A tryptophan sits in a loop of LppU, a lipoprotein from Mycobacteroides, at a site where greasy strand residues mingle with charged ones. This was the surface offered to a 79-residue minibinder. The structures and effects described here came from a prediction model, not from measurement, and may not reflect real binding.

The target sequence: MSKAECGAPDDNYIVVQQTRNRDECVADVDYKFWSTTADGHEYAVCMDYHWIRDTCLSITKRDSHRVSCDDASQPGREKPVRLVVDTTSLSRCPDGGFAHPVRKFSVCTQTQK

The starting binder: LEELMRRVEADLARIAAESSRSHPKSLVGFYLIQDFDYEYADRFLVVFIFASGRVKNELLNAEELLAALENGEFEKYRR

This is the structural model for those sequences.
């Protein structure tokens, strides 16, 4: 099931591009969804994590969703702490984060315990 | 500032949706994010993605972002 096709805004992602082919997504998007219509045309939605100050995302290999930063029952809770521009790496993110080497910005995060 | 971000996102989304996509300077995507650092809470990164594949970044404060919206400065990316 596509998060972009469910009809409700997916709070954990924000749309960067809507394209006809997944290869048209800028290469450093955090996530993309693609499918075909009944007549065989591909479409794609290119997305980043929806980082919001003072909120957390639970990010695992299987899914991601918005959570309270204090909810210890949720795995992989990442809190955005710094936006670094004009960089291709996480070198200025002491606790890691998410690099965007084509768009040249990184979101530094702090994993919550 | 959430309302300002929503207004800018709506404007950029409209411009991208109305773009021809065949012109290399047509806007085909964007990303708007507010800085998380308490010293720069009113700082915003706006990323523009063009049909050519070219990317442009602008780092704006809230006053500059509002002025861009109100003055129609993003309309130049409609192609």
């Amino acid at each position: 099931m596509s998060k972009a096709e469910c009809g409700a805004p997916d709070d954990n992602y924000i749309v960067v591009q809507q394209t006809r082919n997944r290869d048209e997504c800028v290469a450093d998007v955090d996530y993309k969804f693609w499918s075909t219509t009944a007549d065989g045309h591909e479409y794609a939605v290119c997305m980043d994590y929806h980082w919001i100050r003072d909120t957390c995302l639970s990010i695992t290999k299987r899914d991601s969703h918005r959570v309270s930063c204090d909810d210890a029952s949720q795995p992989g809770r990442e809190k955005p702490v710094r936006l670094v521009v004009d960089t291709t790496s996480l070198s200025r993110c002491p606790d890691g984060g998410f690099a965007h080497p084509v768009r040249k910005f990184s979101v530094c995060t702090q994993t919550q315990k | 500032l959430e309302e300002l971000m929503r207004r800018v996102e709506a404007d950029l989304a409209r411009i991208a949706a109305e773009s021809s996509r065949s012109h290399p300077k047509s806007l085909v995507g964007f990303y708007l994010i507010q800085d998380f650092d308490y010293e720069y809470a009113d700082r915003f990164l706006v990323v523009f993605i063009f049909a050519s594949g070219r990317v442009k970044n602008e780092l704006l404060n809230a006053e500059e972002l509002l002025a861009a919206l109100e003055n129609g400065e993003f309309e130049k990316y409609r192609r």

That tryptophan, target W51, lay against binder F36, as did target I52, R53, P80 through L83, and V107. On the binder's first strand, F30 made a backbone hydrogen bond with target V16, and Y31 rested on target I14, D48 and F105. The second and third strands covered target L83, V85, R103 and F105. Each variant was built on the best design so far and compared with it.

The effect of N57Q on predicted binding was negligible. On the binder's third strand, N57 had hydrogen bonded to the backbone of target R103. Glutamine, the same amide on a longer stem, kept that bond and also reached the backbone of target K104. Either amide apparently served, and N57 stayed.

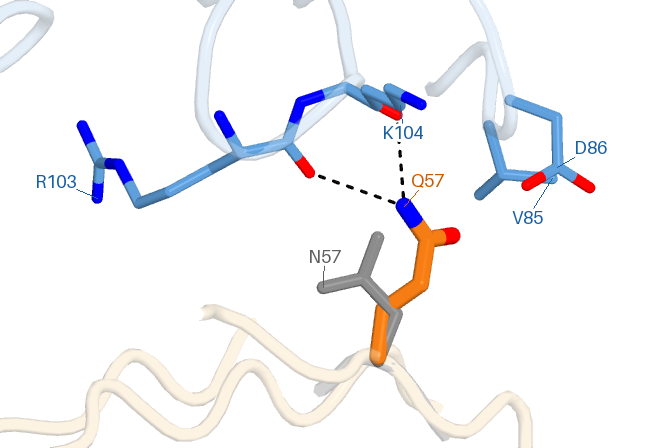
N57Q beside target V85, D86, R103 and K104, with the old side chain in gray, the new one in orange and target residues in blue. Dashes in these pictures mark polar contacts in a single prediction; some don't hold up in repeat predictions, and the text doesn't count them.

The R21L/F30I variant was predicted to bind far worse and was dropped. In a binder loop, R21 had hydrogen bonded to the backbone of target Q18, which a leucine side chain cannot do, and L21 leaned on target R20 instead. I30 preserved the backbone bond to target V16, while binder L59 came away from target V85. The lost polar anchor may have mattered, but either replacement could have been responsible.

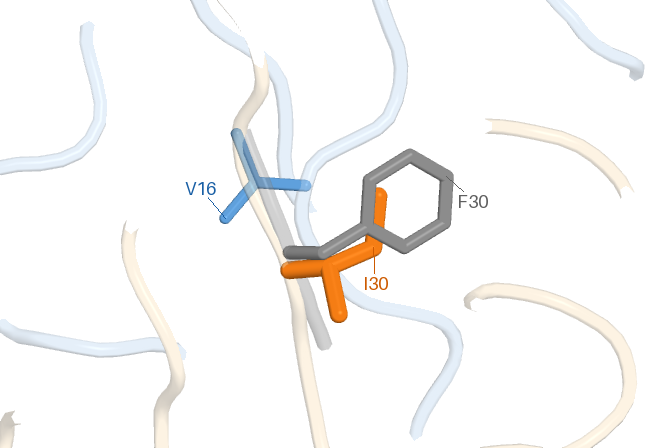
F30I shown with target V16.

With E9M/G29L, the binder was expected to hold the target much less readily. E9, on the first helix, had only grazed target I14, and methionine found no lasting contact. L29 put a side chain where the first strand had none, against target Q17 and V26. Despite some new contacts elsewhere, neighbouring F30 lost its backbone bond to target V16, and F36 left target I52 and V81. The added bulk plausibly wedged the strands apart. Neither replacement was kept.

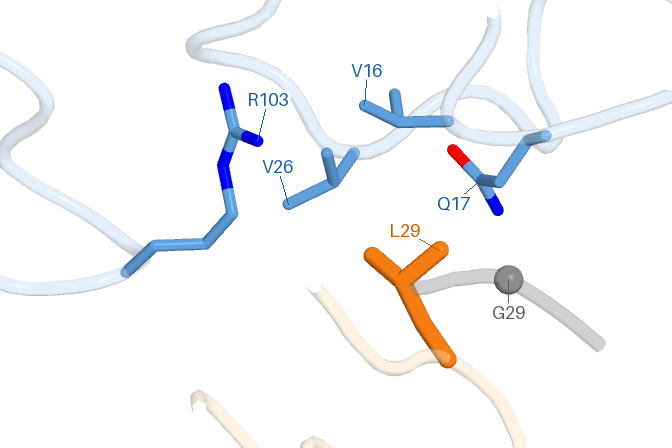
G29L among target V16, Q17, V26 and R103.

Predicted binding improved with K25G/I33L, which became the best design so far. Loop position 25 had no steady contact as either lysine or glycine, and first-strand position 33 lay on target L83 as either isoleucine or leucine. The differences appeared elsewhere: binder Y31 gained contact with target V16 and a hydrogen bond to the backbone of target Y49, while binder Y38 left target R53. A more flexible loop or a differently branched side chain may have let the strand settle, but the two were not tested apart.

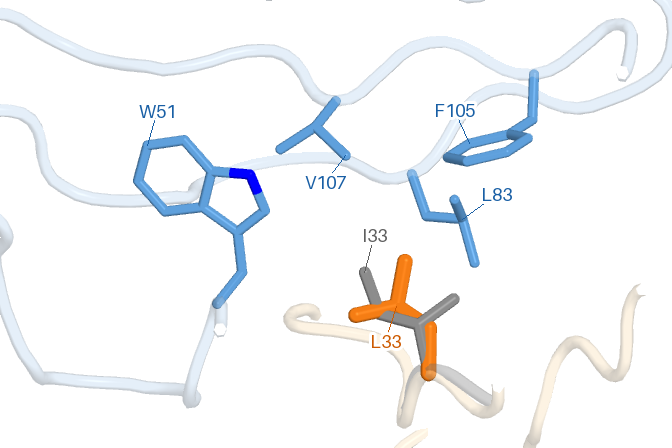
I33L with target W51, L83, F105 and V107.

The F30L/N57M variant was modelled as a far weaker binder and was discarded. L30 lost the backbone bond to target V16 and only brushed that residue. M57 traded its bond to the target R103 backbone for packing against target R103 and F105. Binder Y31 also gave up target D48, Y49 and F105 and bonded to target R103 instead. Hydrogen bonds help fix the alignment of two surfaces, and the new contacts seemingly could not make up for those lost.

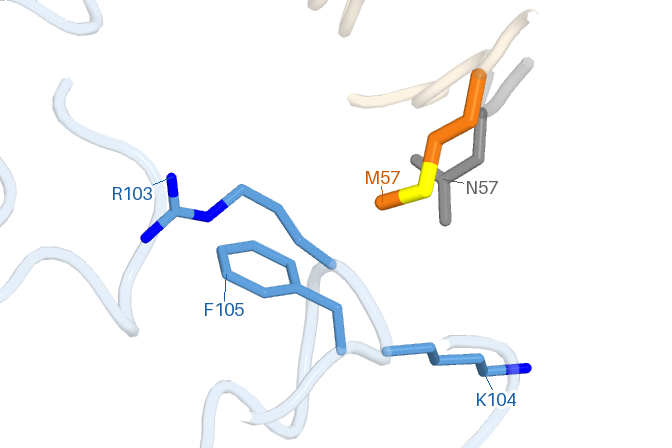
N57M next to target R103, K104 and F105.

L45V left the binder predicted to engage the target less well. From the second strand, L45 had spanned target L83, V85 and F105. Valine, one carbon shorter, no longer reached F105, and binder L59 slipped off target V85. Binder L33 picked up target F105, and binder D35 formed a salt bridge with target R82, without rescuing the result. This lone replacement suggested that the greasy patch needed leucine's reach, and L45 was retained.

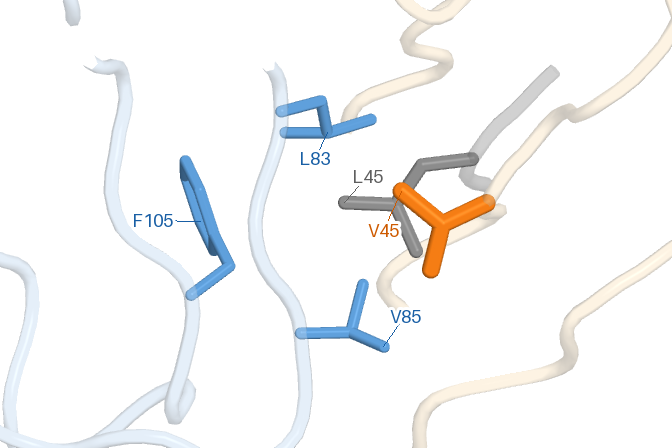
L45V over target L83, V85 and F105.

For Y31F, computed binding was comparable to the best design so far. Removing the hydroxyl cost the hydrogen bond to the target Y49 backbone, and the contact with target V16 went too. The ring still rested on target I14, D48 and F105, and binder Y38 returned to target R53. The hydroxyl therefore seemed dispensable, but with nothing gained, tyrosine remained.

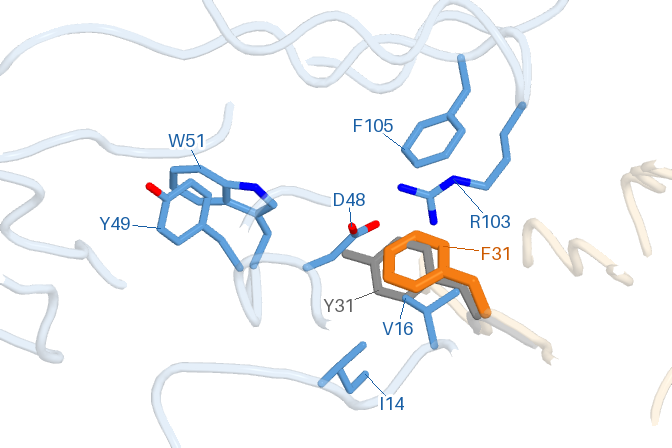
Y31F surrounded by target I14, V16, D48, Y49, W51, R103 and F105.

The F36L/L59F variant was predicted to bind worse and was set aside. In its loop, L36 still met target W51 and P80 through L83, but fell short of target R53 and V107. On the third strand, F59 added target L83 to the existing contact with target V85, while binder D35 lost L83 and binder L45 lost V85. Leucine may have underfilled one hollow, or the new ring may have crowded its neighbours.

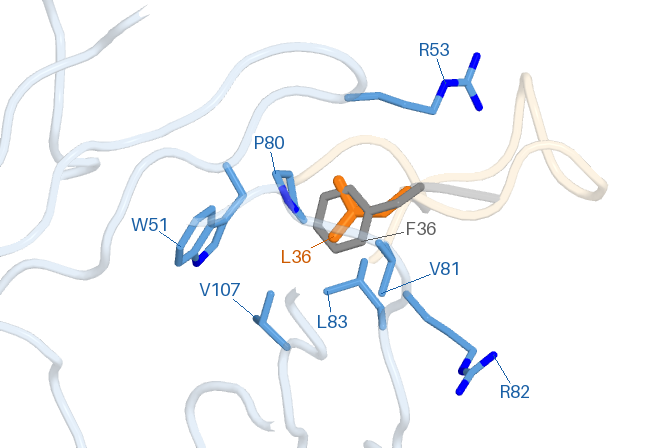
F36L amid target W51, R53, P80, V81, R82, L83 and V107.

Given F36M, the binder was expected to bind much as before. Methionine lost target W51 but kept the ring's other partners, including target R53 and V107, which leucine had missed. Binder D35 and R43 gained bonds to the backbone of target L83, although binder L33 lost touch with that residue. A long, flexible hydrophobic chain could evidently stand in for the ring, so reach may have counted for more than aromaticity. F36 stayed.

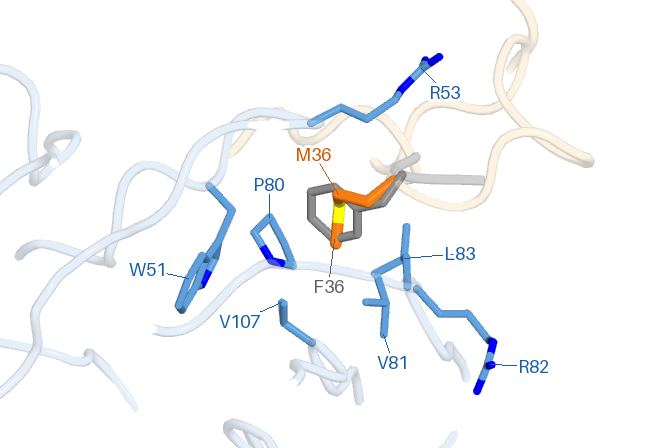
F36M amid target W51, R53, P80, V81, R82, L83 and V107.

Predicted engagement fell sharply with R43A/V55R, and the pair was rejected. Loop residue R43 had only skimmed target L83, and alanine made no steady contact. On the third strand, V55 had sat against target R103, whereas R55 made only glancing contact with target V26, V102 and R103. A long, positive side chain beside a target arginine was the likelier culprit, though R43A could have contributed.

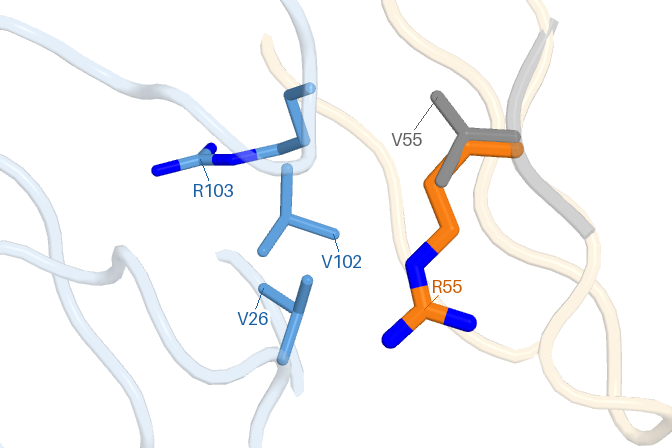
V55R near target V26, V102 and R103.

The G29I/L59D variant fared far worse in the prediction and was abandoned. The model could not place it on the target with confidence, so its contacts could not be read. G29 had lain close to target V16 and Q17, and L59 had rested on target V85. Isoleucine again added bulk at position 29, and aspartate set a charge against a hydrophobic partner. Either could have unseated the binder.

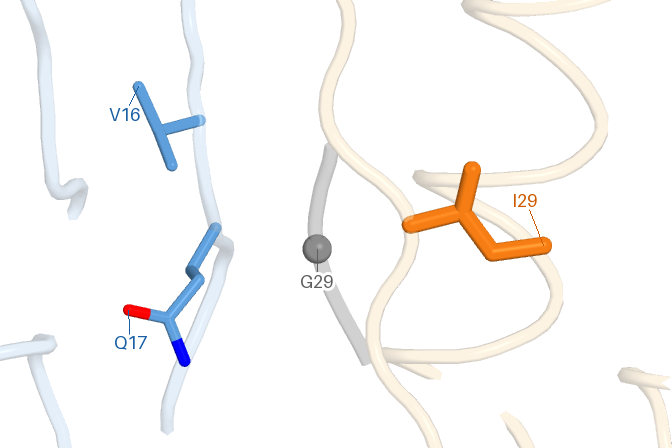
G29I with target V16 and Q17, the variant laid onto the earlier design's pose.

With E2R/V55T, the binder was expected to bind more readily, and it took over as the best design so far. Position 2, on the first helix, had no steady target contact before or after. Threonine, about the size of valine but carrying a hydroxyl, stayed against target R103 and added a hydrogen bond to the backbone of target V102. Binder I49 gained target V16 and R103, and binder Y38 regained target R53. The new bond offered the most direct explanation, although the charge reversal at position 2 may also have helped.

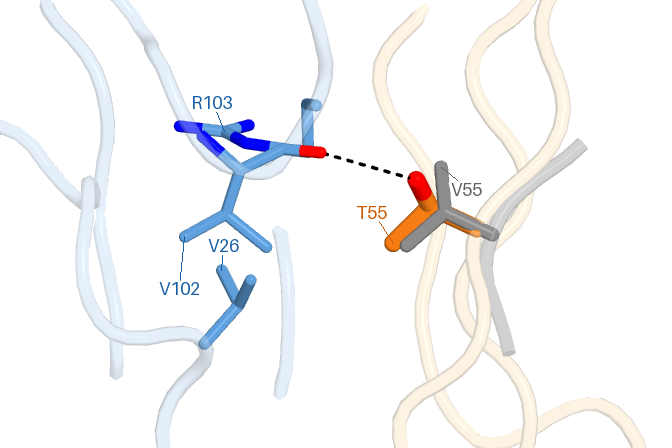
V55T near target V26, V102 and R103.

E63R had little effect on computed binding. This second-helix position made no steady contact as either glutamate or arginine, so the reversed charge presumably had nothing nearby to act on. E63 was left in place.

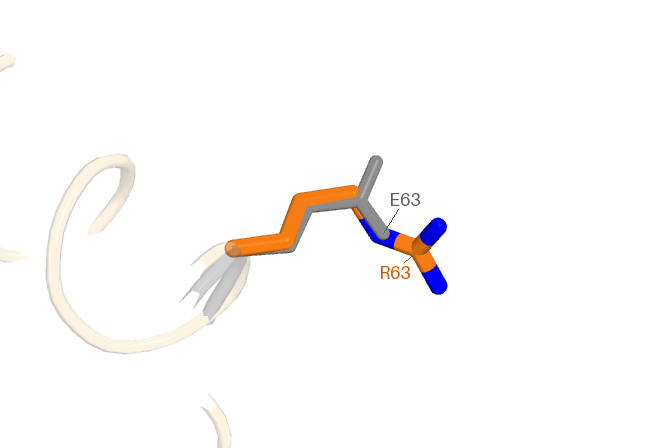
E63R, with no target residue close enough to be drawn.

The D35S/D37F variant was predicted to bind far worse and went no further. In the loop around F36, D35 had rested on target L83 and hydrogen bonded through its backbone to target R53. S35 only brushed R53, and the backbone bond passed to F37, where aspartate had scarcely met the target. The pair removed two negative charges near target R53 and R82, which may have weakened the attraction or reshaped the loop.

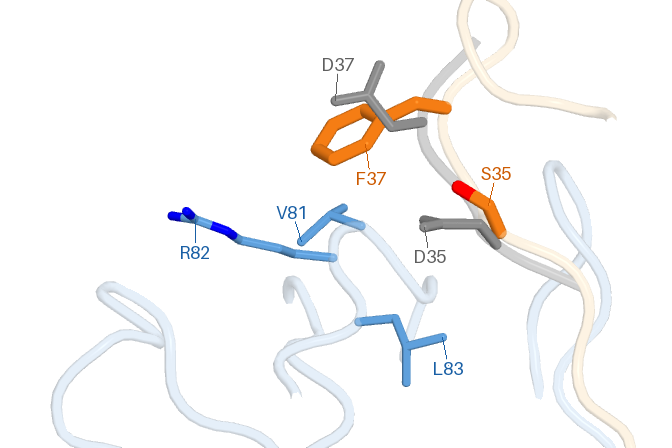
D35S/D37F beside target V81, R82 and L83.

Q34N/T55I left the binder with much weaker predicted binding and was not kept. At first-strand position 34, both amides only grazed target R53. I55 lay against target V102 and R103 but had no hydroxyl for the backbone bond. Binder I49 lost target V16 and R103, and binder L33 lost target W51. Together with the arginine and threonine results, this pointed to a tight spot suited to a small polar residue, though position 55 was never changed alone.

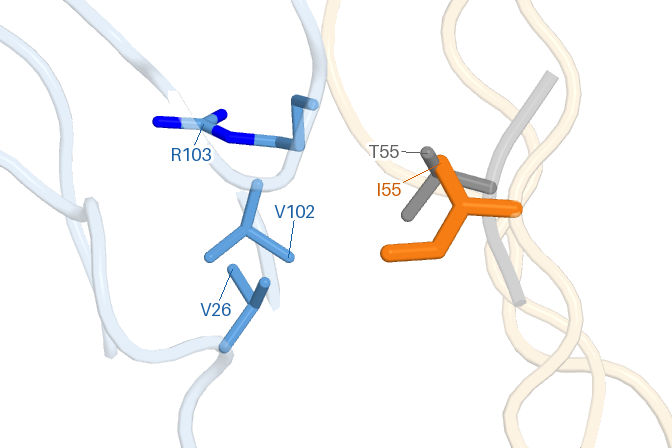
T55I near target V26, V102 and R103.

Y31R improved predicted engagement and became the best design so far. Arginine kept the packing on target I14 and D48 and the bond to the target Y49 backbone, and it added a salt bridge with D48. It let go of target V16 and F105, but binder L33 took up F105, and binder D35 paired with target R82. The gain came even though binder R21 now lay near the like charge of target R20. Since tyrosine and phenylalanine had performed alike, answering the aspartate's charge was probably what set arginine apart.

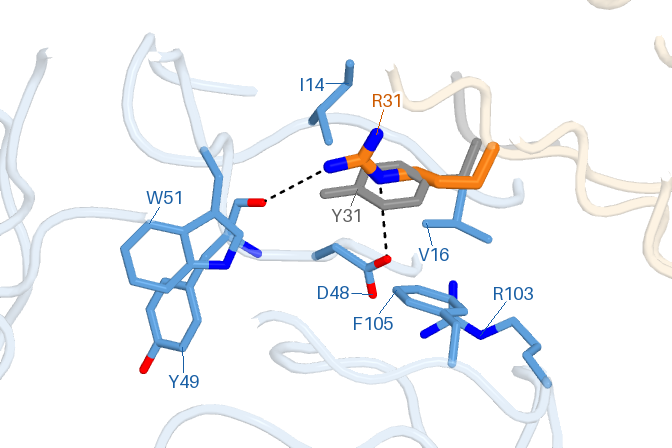
Y31R surrounded by target I14, V16, D48, Y49, W51, R103 and F105.

The D35E variant was modelled to bind about as well. The longer acid kept its backbone bond to target R53, along with its packing and hydrogen bond at target L83. It lost the salt bridge with target R82, and binder Y40 also left that arginine. That particular bridge thus appeared nonessential, and D35 stayed.

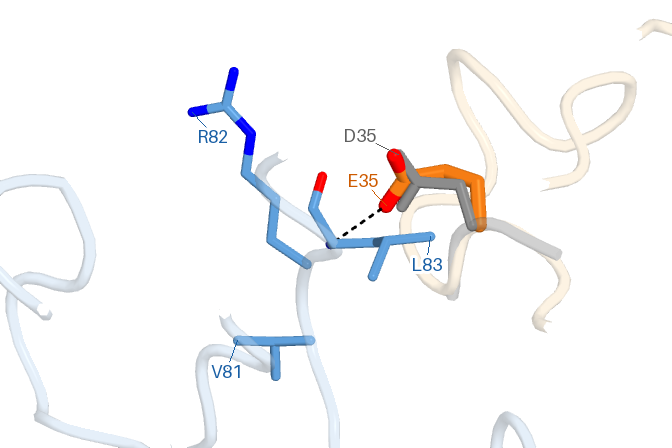
D35E beside target V81, R82 and L83.

The overall best design carried E2R/K25G/Y31R/I33L/V55T. It was predicted to bind far better than the start, with a confidently modelled interface.

Its sequence: LRELMRRVEADLARIAAESSRSHPGSLVGFRLLQDFDYEYADRFLVVFIFASGRTKNELLNAEELLAALENGEFEKYRR

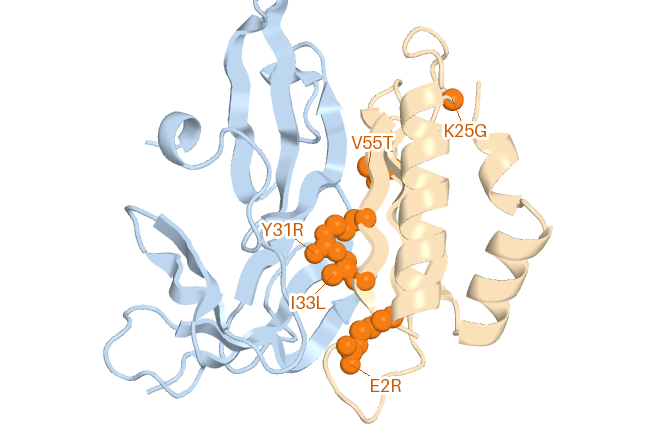
The whole final complex, with the target in pale blue, the binder in pale orange and side chains that differ from the start as orange spheres.

For this target, the predictions favored a hydrophobic centre with well-matched polar partners around it. Binder position 36 did best with a long hydrophobic side chain, phenylalanine or methionine, in the hollow by target W51 and V107. Leucines at binder positions 33, 45 and 59 covered target L83, V85 and F105, and shortening L45 was costly. Around that centre, the model preferred arginine at 31 facing target D48, threonine at 55 for the target V102 backbone, and an amide at 57 for the target R103 backbone. Either acid served at 35.

The remaining warnings came from paired replacements and were less certain. The predictions favored keeping binder R21, G29 and F30, which lay along the target stretch from V16 to Q18. They argued against bulk at binder positions 29 and 55, a charge facing target V85, and stripping the acids from the loop that met target R53 and R82.